User: Which surface of this bacterial DUF2505 domain-containing protein does the nanobody come to cover?

Target: MRLHVDQRFARVTLERFIASYFSEDFNDAAAAVSGLKSRKLVEERVEPDGTRVRRMRMEPSARIPPPIDRVVGKEHVTWDEVQRYDPVGHVLRFHVESRAHERVRMEGVIRFVAAGDGVRRIIDGELTIRAPLGLGAVIERFVVAETDRGYRRMGEFLQRWLDEHAPPAA

Starting nanobody: QVQLVESGGGLVQAGGSLRLSCAASGSISSLKHVGWYRQAPGKQRDFLAVIMDGGITFYADSVKGRFTISRDNAKNTAYLQMNSLKVEDTAVYYCAASRDDSDDADYWGQGTQVTVSS

Predicted starting complex, target first:
Amino acid sequence: MRLHVDQRFARVTLERFIASYFSEDFNDAAAAVSGLKSRKLVEERVEPDGTRVRRMRMEPSARIPPPIDRVVGKEHVTWDEVQRYDPVGHVLRFHVESRAHERVRMEGVIRFVAAGDGVRRIIDGELTIRAPLGLGAVIERFVVAETDRGYRRMGEFLQRWLDEHAPPAA
Amino acid sequence: QVQLVESGGGLVQAGGSLRLSCAASGSISSLKHVGWYRQAPGKQRDFLAVIMDGGITFYADSVKGRFTISRDNAKNTAYLQMNSLKVEDTAVYYCAASRDDSDDADYWGQGTQVTVSS
Repeated sequence: MRLHVDQRFARVTLERFIASYFSEDFNDAAAAVSGLKSRKLVEERVEPDGTRVRRMRMEPSARIPPPIDRVVGKEHVTWDEVQRYDPVGHVLRFHVESRAHERVRMEGVIRFVAAGDGVRRIIDGELTIRAPLGLGAVIERFVVAETDRGYRRMGEFLQRWLDEHAPPAA
Repeated sequence: QVQLVESGGGLVQAGGSLRLSCAASGSISSLKHVGWYRQAPGKQRDFLAVIMDGGITFYADSVKGRFTISRDNAKNTAYLQMNSLKVEDTAVYYCAASRDDSDDADYWGQGTQVTVSS
């Protein structure tokens, strides 16, 4: 099932947006508004071609309700988001790694574009869930809706974060 | 080997109730999951409800609160209790079952017609 989120941010350069988006301070502060207990950078490296590879570990605030937890794993469901960021094209490709990888596949692309006085963040994702008796499609709709909500709340918080952490006027 | 046969369909007035049965030949206790589906004329088959091992149930939003799935392993039978029926519930209703956690059903019933009149 497809996910699409398109949000605009004002009063920020693309460079400052990207720096804030990847910062540990922002990602720590953003966890709660995204429905997460924690959102932590576990590993980061730069490949020879300049690609920035990041592994983000997520812990949810609430347990996944039955019967969805029977499909995606038990009530504890930490997962990693592996991000590959191209600093030239400003494109982030991601996929999810979890103990449910045989049943759950989540991947996507985030584009960051300078727009007016700010930035446009465009998220295109795809979620596939294998579950018995056609339950996969039903769970996909629920999870995509929750993911869409999470990205939008994180974006709203990021605009406030950027305004509160703006550099002093020159 | 399991064969599934639905029964209990028919004509009912809007607001009424029906109880569908899905009788299994063989041991239904060897089946891990049992589900109910429907197909209206000219439409794709829709998921309605599943009862998983351990008695955990899941319902499509369109029927939540109106339909109840259950199973009785001693009778080799699964049920769909349908209350507060609407004209839009008119369809052929199917039961299906799986032996494991795979996506596909191992067995399908032949279907039973439910017609809801206004």

Reply: A patch of helices and loops, with hydrophobic target residues such as P67, L133 and L135 and positively charged R70, R103 and R130. All structures and outcomes here are computed by a prediction model, not measured. The starting nanobody has no reliable placement on the target. Numbering is sequential along each chain, not by an antibody scheme.

User: Does M52->F/I56->S/S98->A reduce the binder's affinity?

Reply: No, it raises predicted affinity and becomes the best design so far. The binder now settles into place, with F52 in CDR2 against target P67, R70 and L135, and A98 in CDR3 against target L133. Its S56 makes no steady contact. Matching nonpolar surfaces probably helps, though no mutation can be credited alone.

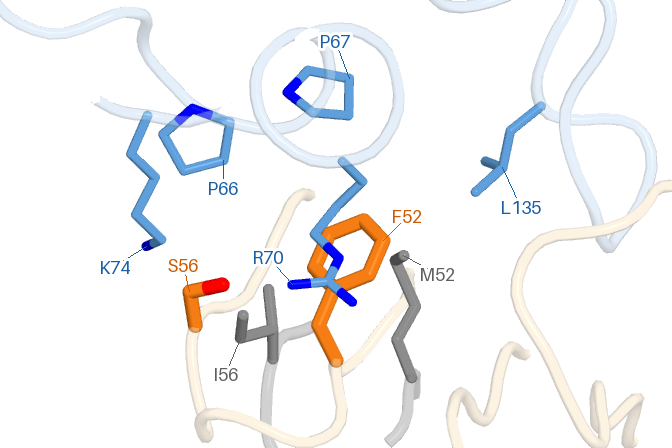
M52->F/I56->S near target P67, R70 and L135, with old side chains gray, new ones orange and target residues blue. The close-ups each come from a single predicted structure, whose polar contacts are dashed; the description keeps to bonds found in a majority of the models.

User: How does binding shift, if at all, with G35->S?

Reply: Predicted binding shifts sharply downward. G35 in CDR1 only grazes target L133, yet with serine the binder has no reliable placement. There may be no room for a side chain here.

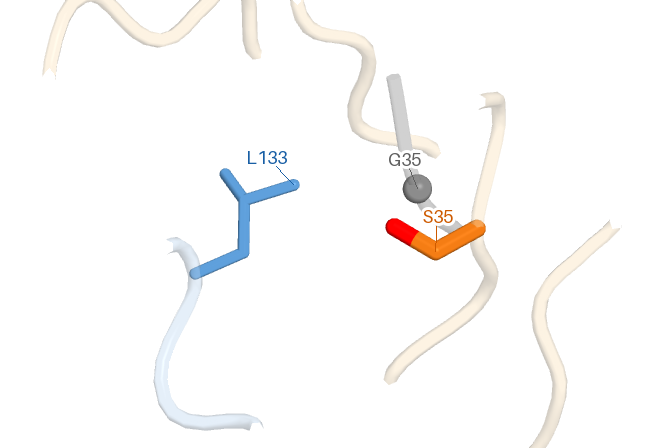
G35->S beside target L133.

User: Is V34->I/D100->G/D101->N better than the best design so far?

Reply: No, it is predicted to bind more poorly. Binder positions 34 and 100 still just brush the target. N101 trades faint contacts with target R70, R103 and P132 for packing on V71 and hydrogen bonds to the R70 and V71 backbone. These gains don't explain the drop, but removing two negative charges near arginines might.

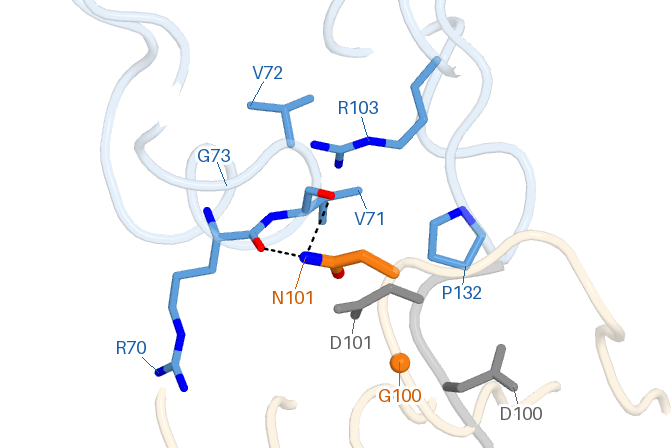
D100->G/D101->N near target R70, V71, R103 and P132.

User: Does H33->E/F52->M/A96->Y/A98->Y reduce affinity?

Reply: Yes, predicted affinity falls greatly, and no dependable complex emerges. The binder loses the ring lying on target P67, R70 and L135, while two tyrosines may crowd the space its alanines occupy beside target L133.

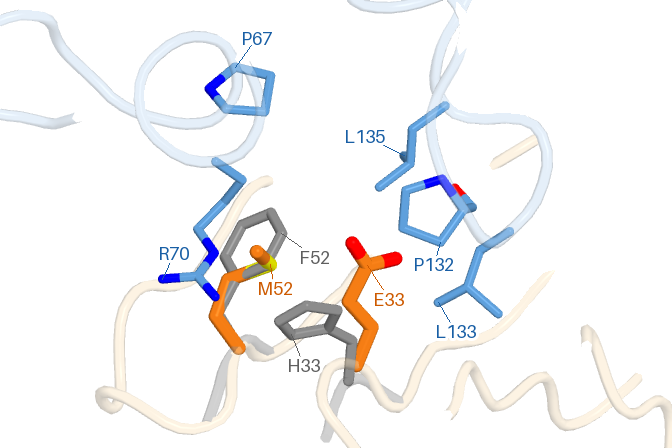
H33->E/F52->M laid onto the earlier pose, near target P67, R70 and L135.

User: How does binding shift with F52->Y/S56->F?

Reply: Far downward in the prediction, leaving the placement uncertain. Binder position 52 gains a hydroxyl near nonpolar target P67 and L135, and position 56, previously without steady contact, gains a bulky ring. Either could disturb the fit of CDR2.

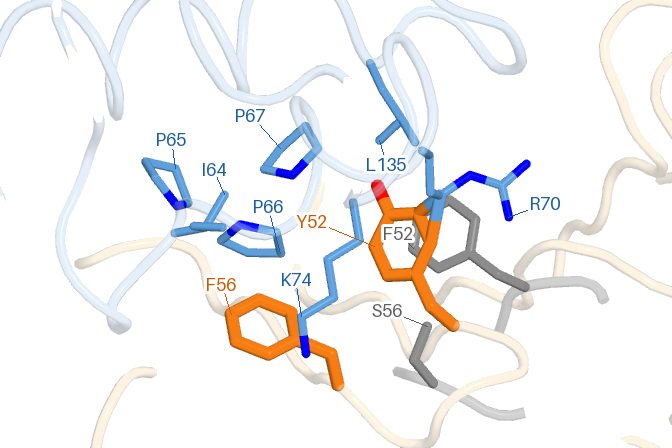
F52->Y/S56->F near target P66, P67, R70 and L135.

User: Does L31->F make a better binder?

Reply: Yes, it is predicted to bind better, and it is carried forward. Neither leucine nor phenylalanine at this CDR1 position touches the target steadily, so direct contacts don't explain the gain.

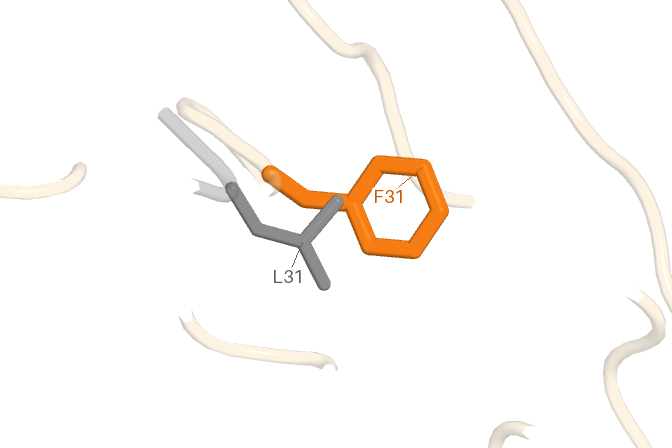
L31->F, with no target residue close enough to draw.

User: Does T57->R/F58->L/S102->D/D103->E reduce affinity?

Reply: Yes, it reduces modelled affinity. Binder F58 rests on target P67 and I68, whereas leucine reaches only P67. In CDR3, E103 gains a hydrogen bond to the target's A131 backbone but lacks aspartate's salt bridge with R130. Binder F52 and S56 also lose their packing on target I68 and P67, so a looser CDR2 may contribute.

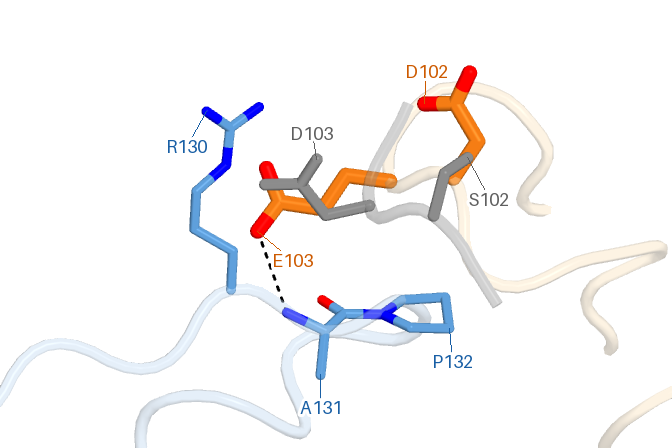
S102->D/D103->E near target R130, A131 and P132.

User: Which way does binding move, if at all, with D100->Y?

Reply: Predicted binding moves downward. Both side chains merely skim target P132, so the contacts offer no explanation. CDR3 may benefit from negative charge near this arginine-rich surface.

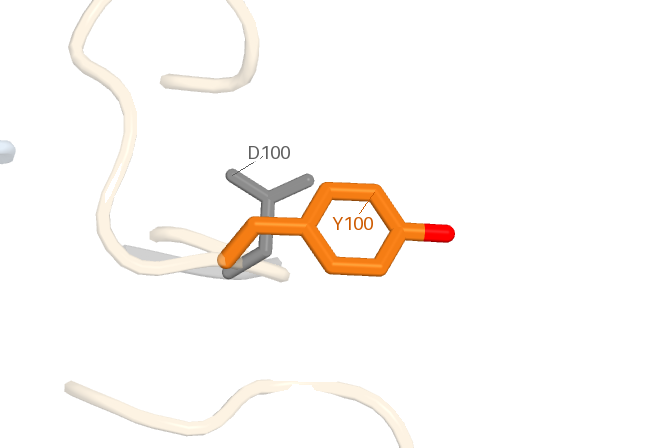
D100->Y, with no target residue close enough to draw.

User: Is G54->T/D103->Y/D106->L a better binder?

Reply: No, it is predicted to be far poorer, with no settled position. Binder D103 forms a salt bridge with target R130, and binder D106 hydrogen-bonds to the target's L133 backbone. Tyrosine lacks the charge and leucine the hydrogen-bonding group, which plausibly matters, although threonine could also strain CDR2.

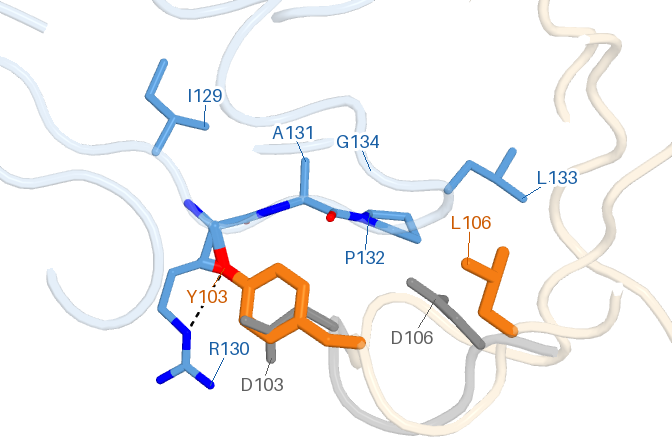
D103->Y/D106->L near target R130, A131, P132 and L133.

User: Does V50->Q/A98->I/D103->L lower affinity?

Reply: Yes, computed affinity drops steeply, and the complex becomes uncertain. This step puts a polar group where valine meets target L135, adds bulk against target L133 and removes the salt bridge to target R130. Any of these could be responsible.

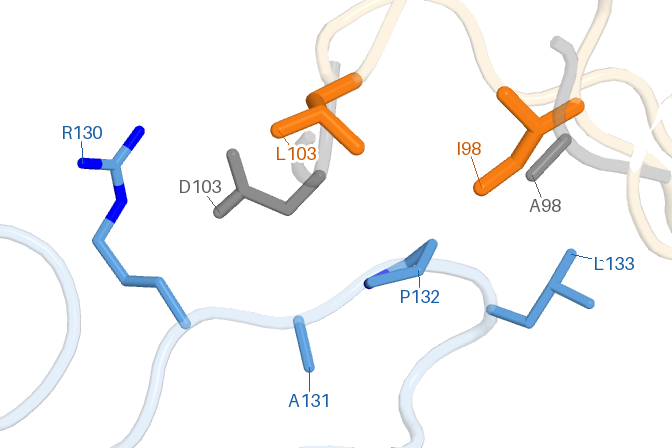
A98->I/D103->L laid onto the earlier pose, near target R130 and L133.

User: How does binding respond to G54->A/S102->D/D106->P?

Reply: It is predicted to fall a long way. Binder D102 gains a salt bridge with target R103, but proline at 106, while still touching target L133, loses the hydrogen bond to its backbone. CDR2 also loses some packing on target P67 and I68. These losses seem to outweigh the new charge pair.

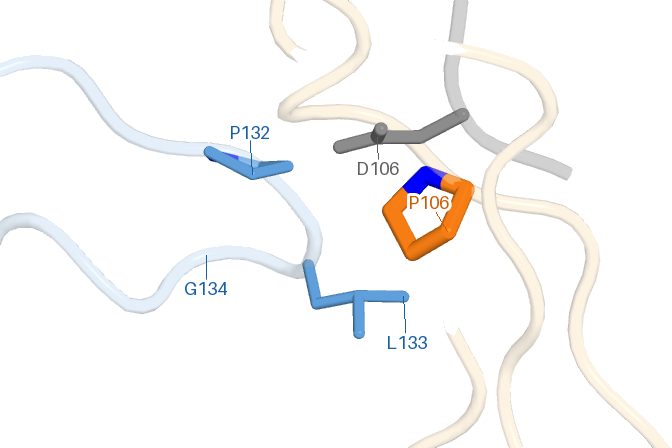
D106->P beside target P132, L133 and G134.

User: Does H33->D/A98->G/D104->E beat the best design so far?

Reply: No, it is a poorer binder in the prediction. Binder H33 lies against target R70 and P132, and aspartate there forms a salt bridge with R70. Glycine at 98, however, hardly reaches target L133, so the missing methyl may be costly. Binder position 104 has no steady contact either way.

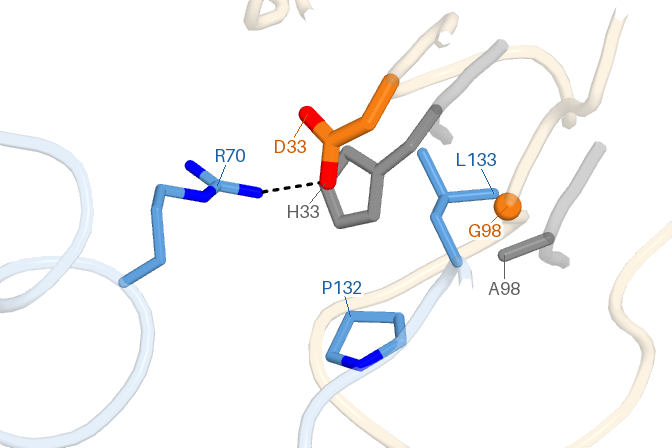
H33->D/A98->G near target R70, P132 and L133.

User: Does K32->E reduce affinity?

Reply: Yes, predicted affinity falls heavily, and the binder cannot be placed reliably. K32 in CDR1 sits near the like charge of target R70, so reversing it looks attractive. The contacts don't explain this result.

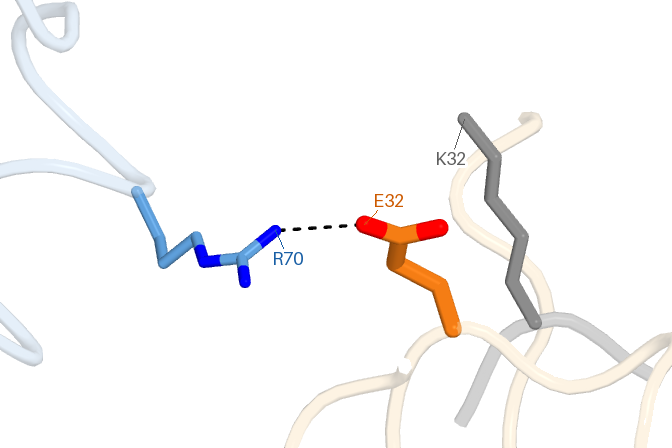
K32->E beside target R70.

User: How does binding shift with H33->D/D53->G?

Reply: It shifts upward in the prediction, giving a new best design so far. The salt bridge to target R70 passes from binder position 53 to 33. Binder F58 gains target F142, A98 gains target P132 and D101 pairs with target R103, though CDR2 loses some packing around target P67 and I68. The earlier step containing H33->D lost ground, so the accompanying mutations appear to matter.

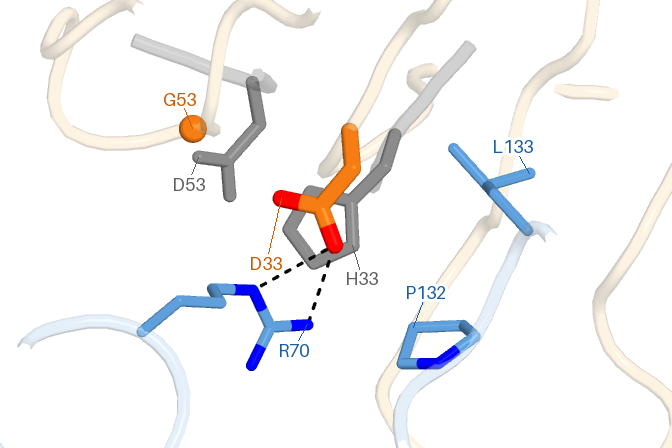
H33->D/D53->G near target R70, P132 and L133.

User: Is D33->N/F58->L/A96->K/D106->Y better than that design?

Reply: No, it is expected to bind far more poorly, and no clear arrangement emerges. It removes the charge paired with target R70 and the aspartate bonded to the L133 backbone. It also replaces the ring on target P67, V138 and F142 and puts lysine beside nonpolar L133. Their separate costs are unknown.

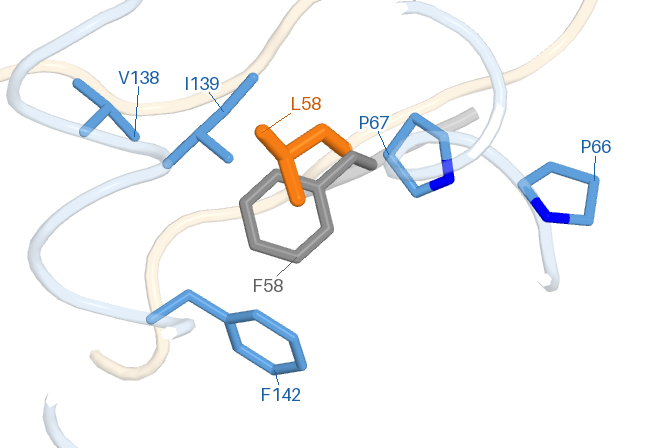
F58->L near target P67, V138 and F142.

User: Does D33->T/V50->T/D101->G weaken affinity?

Reply: Yes, modelled affinity weakens greatly, with no trustworthy placement. The two binder aspartates supply salt bridges to target R70 and R103, and the valine touches target L135. Losing those charges while making a hydrophobic contact more polar is a likely cause.

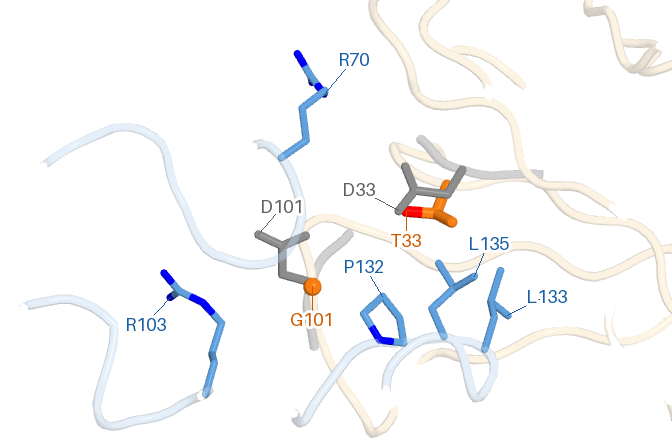
D33->T/D101->G near target R70, R103 and L135.

User: What happens to binding with G35->R/S56->N/F58->D?

Reply: Predicted binding drops sharply, and the binder's position is unresolved. Aspartate seems a poor substitute for a ring against hydrophobic target P67, V138 and F142. Arginine may also crowd binder position 35, where even serine is disfavored.

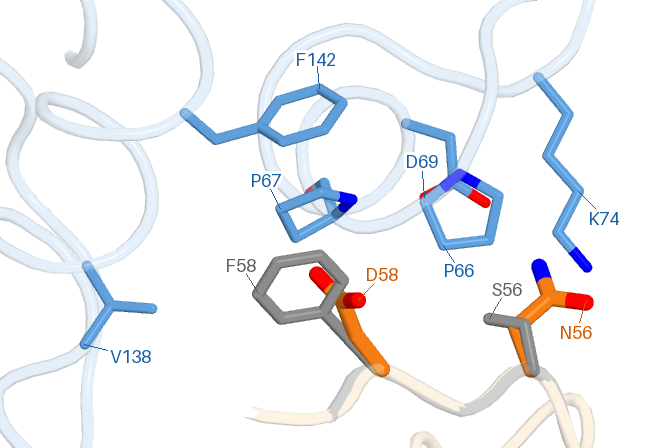
S56->N/F58->D laid onto the earlier pose, near target P67, D69, V138 and F142.

User: Is I28->L/K32->E/R99->Y/S102->E better than the best design so far?

Reply: Yes, it is predicted to be the better binder, and it is kept. None of the replaced residues has a steady contact. Now binder E32 leans on target R70, E102 meets target A131, and Y99 grazes target R70 and P132, while L28 stays clear. Binder D100 takes over from D101 the salt bridges to target R70 and R103. K32->E alone is strongly disfavored in the earlier design, so its effect seems to depend on its surroundings.

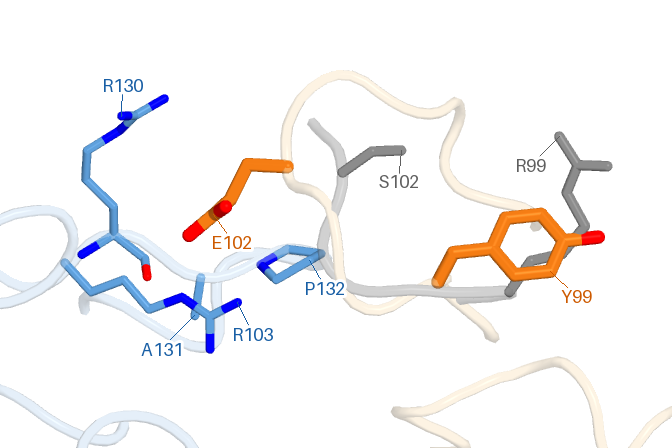
R99->Y/S102->E near target R103, R130, A131 and P132.

User: Which design is best overall?

Reply: The one from that step, which has a confidently modelled interface and is predicted to bind far better than the start. It carries I28->L/L31->F/K32->E/H33->D/M52->F/D53->G/I56->S/S98->A/R99->Y/S102->E.

Final nanobody: QVQLVESGGGLVQAGGSLRLSCAASGSLSSFEDVGWYRQAPGKQRDFLAVIFGGGSTFYADSVKGRFTISRDNAKNTAYLQMNSLKVEDTAVYYCAAAYDDEDDADYWGQGTQVTVSS

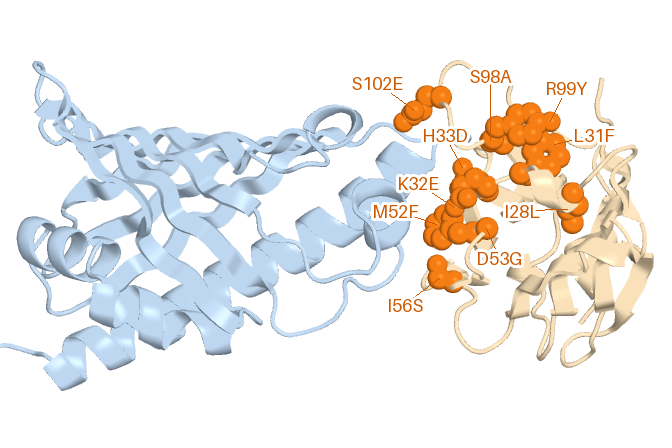
The whole final complex, with the target pale blue, the binder pale orange and side chains that differ from the start as orange spheres.

User: What does this target want from a binder?

Reply: The predictions favor hydrophobic packing flanked by acidic side chains. Phenylalanines at binder positions 52 and 58 cover target P67, with F58 extending to target V138 and F142. Binder F47 and V50 meet target L135. Around target L133, the binder supplies small A96 and A98, the W108 ring, and hydrogen bonds from Y37 and D106 to that leucine's backbone. Binder D33 pairs with target R70, D100 pairs with target R70 and R103, and S56 hydrogen-bonds to target D69.

The predictions disfavor replacing binder G35 or D100. They also disfavor combinations that enlarge the alanines, make positions 50, 52 or 58 more polar, or remove D103 or D106, although those mutations are never seen alone. A new salt bridge is no guarantee of improvement, so the favored design adds its acids while keeping the packing and hydrogen bonds around target L133.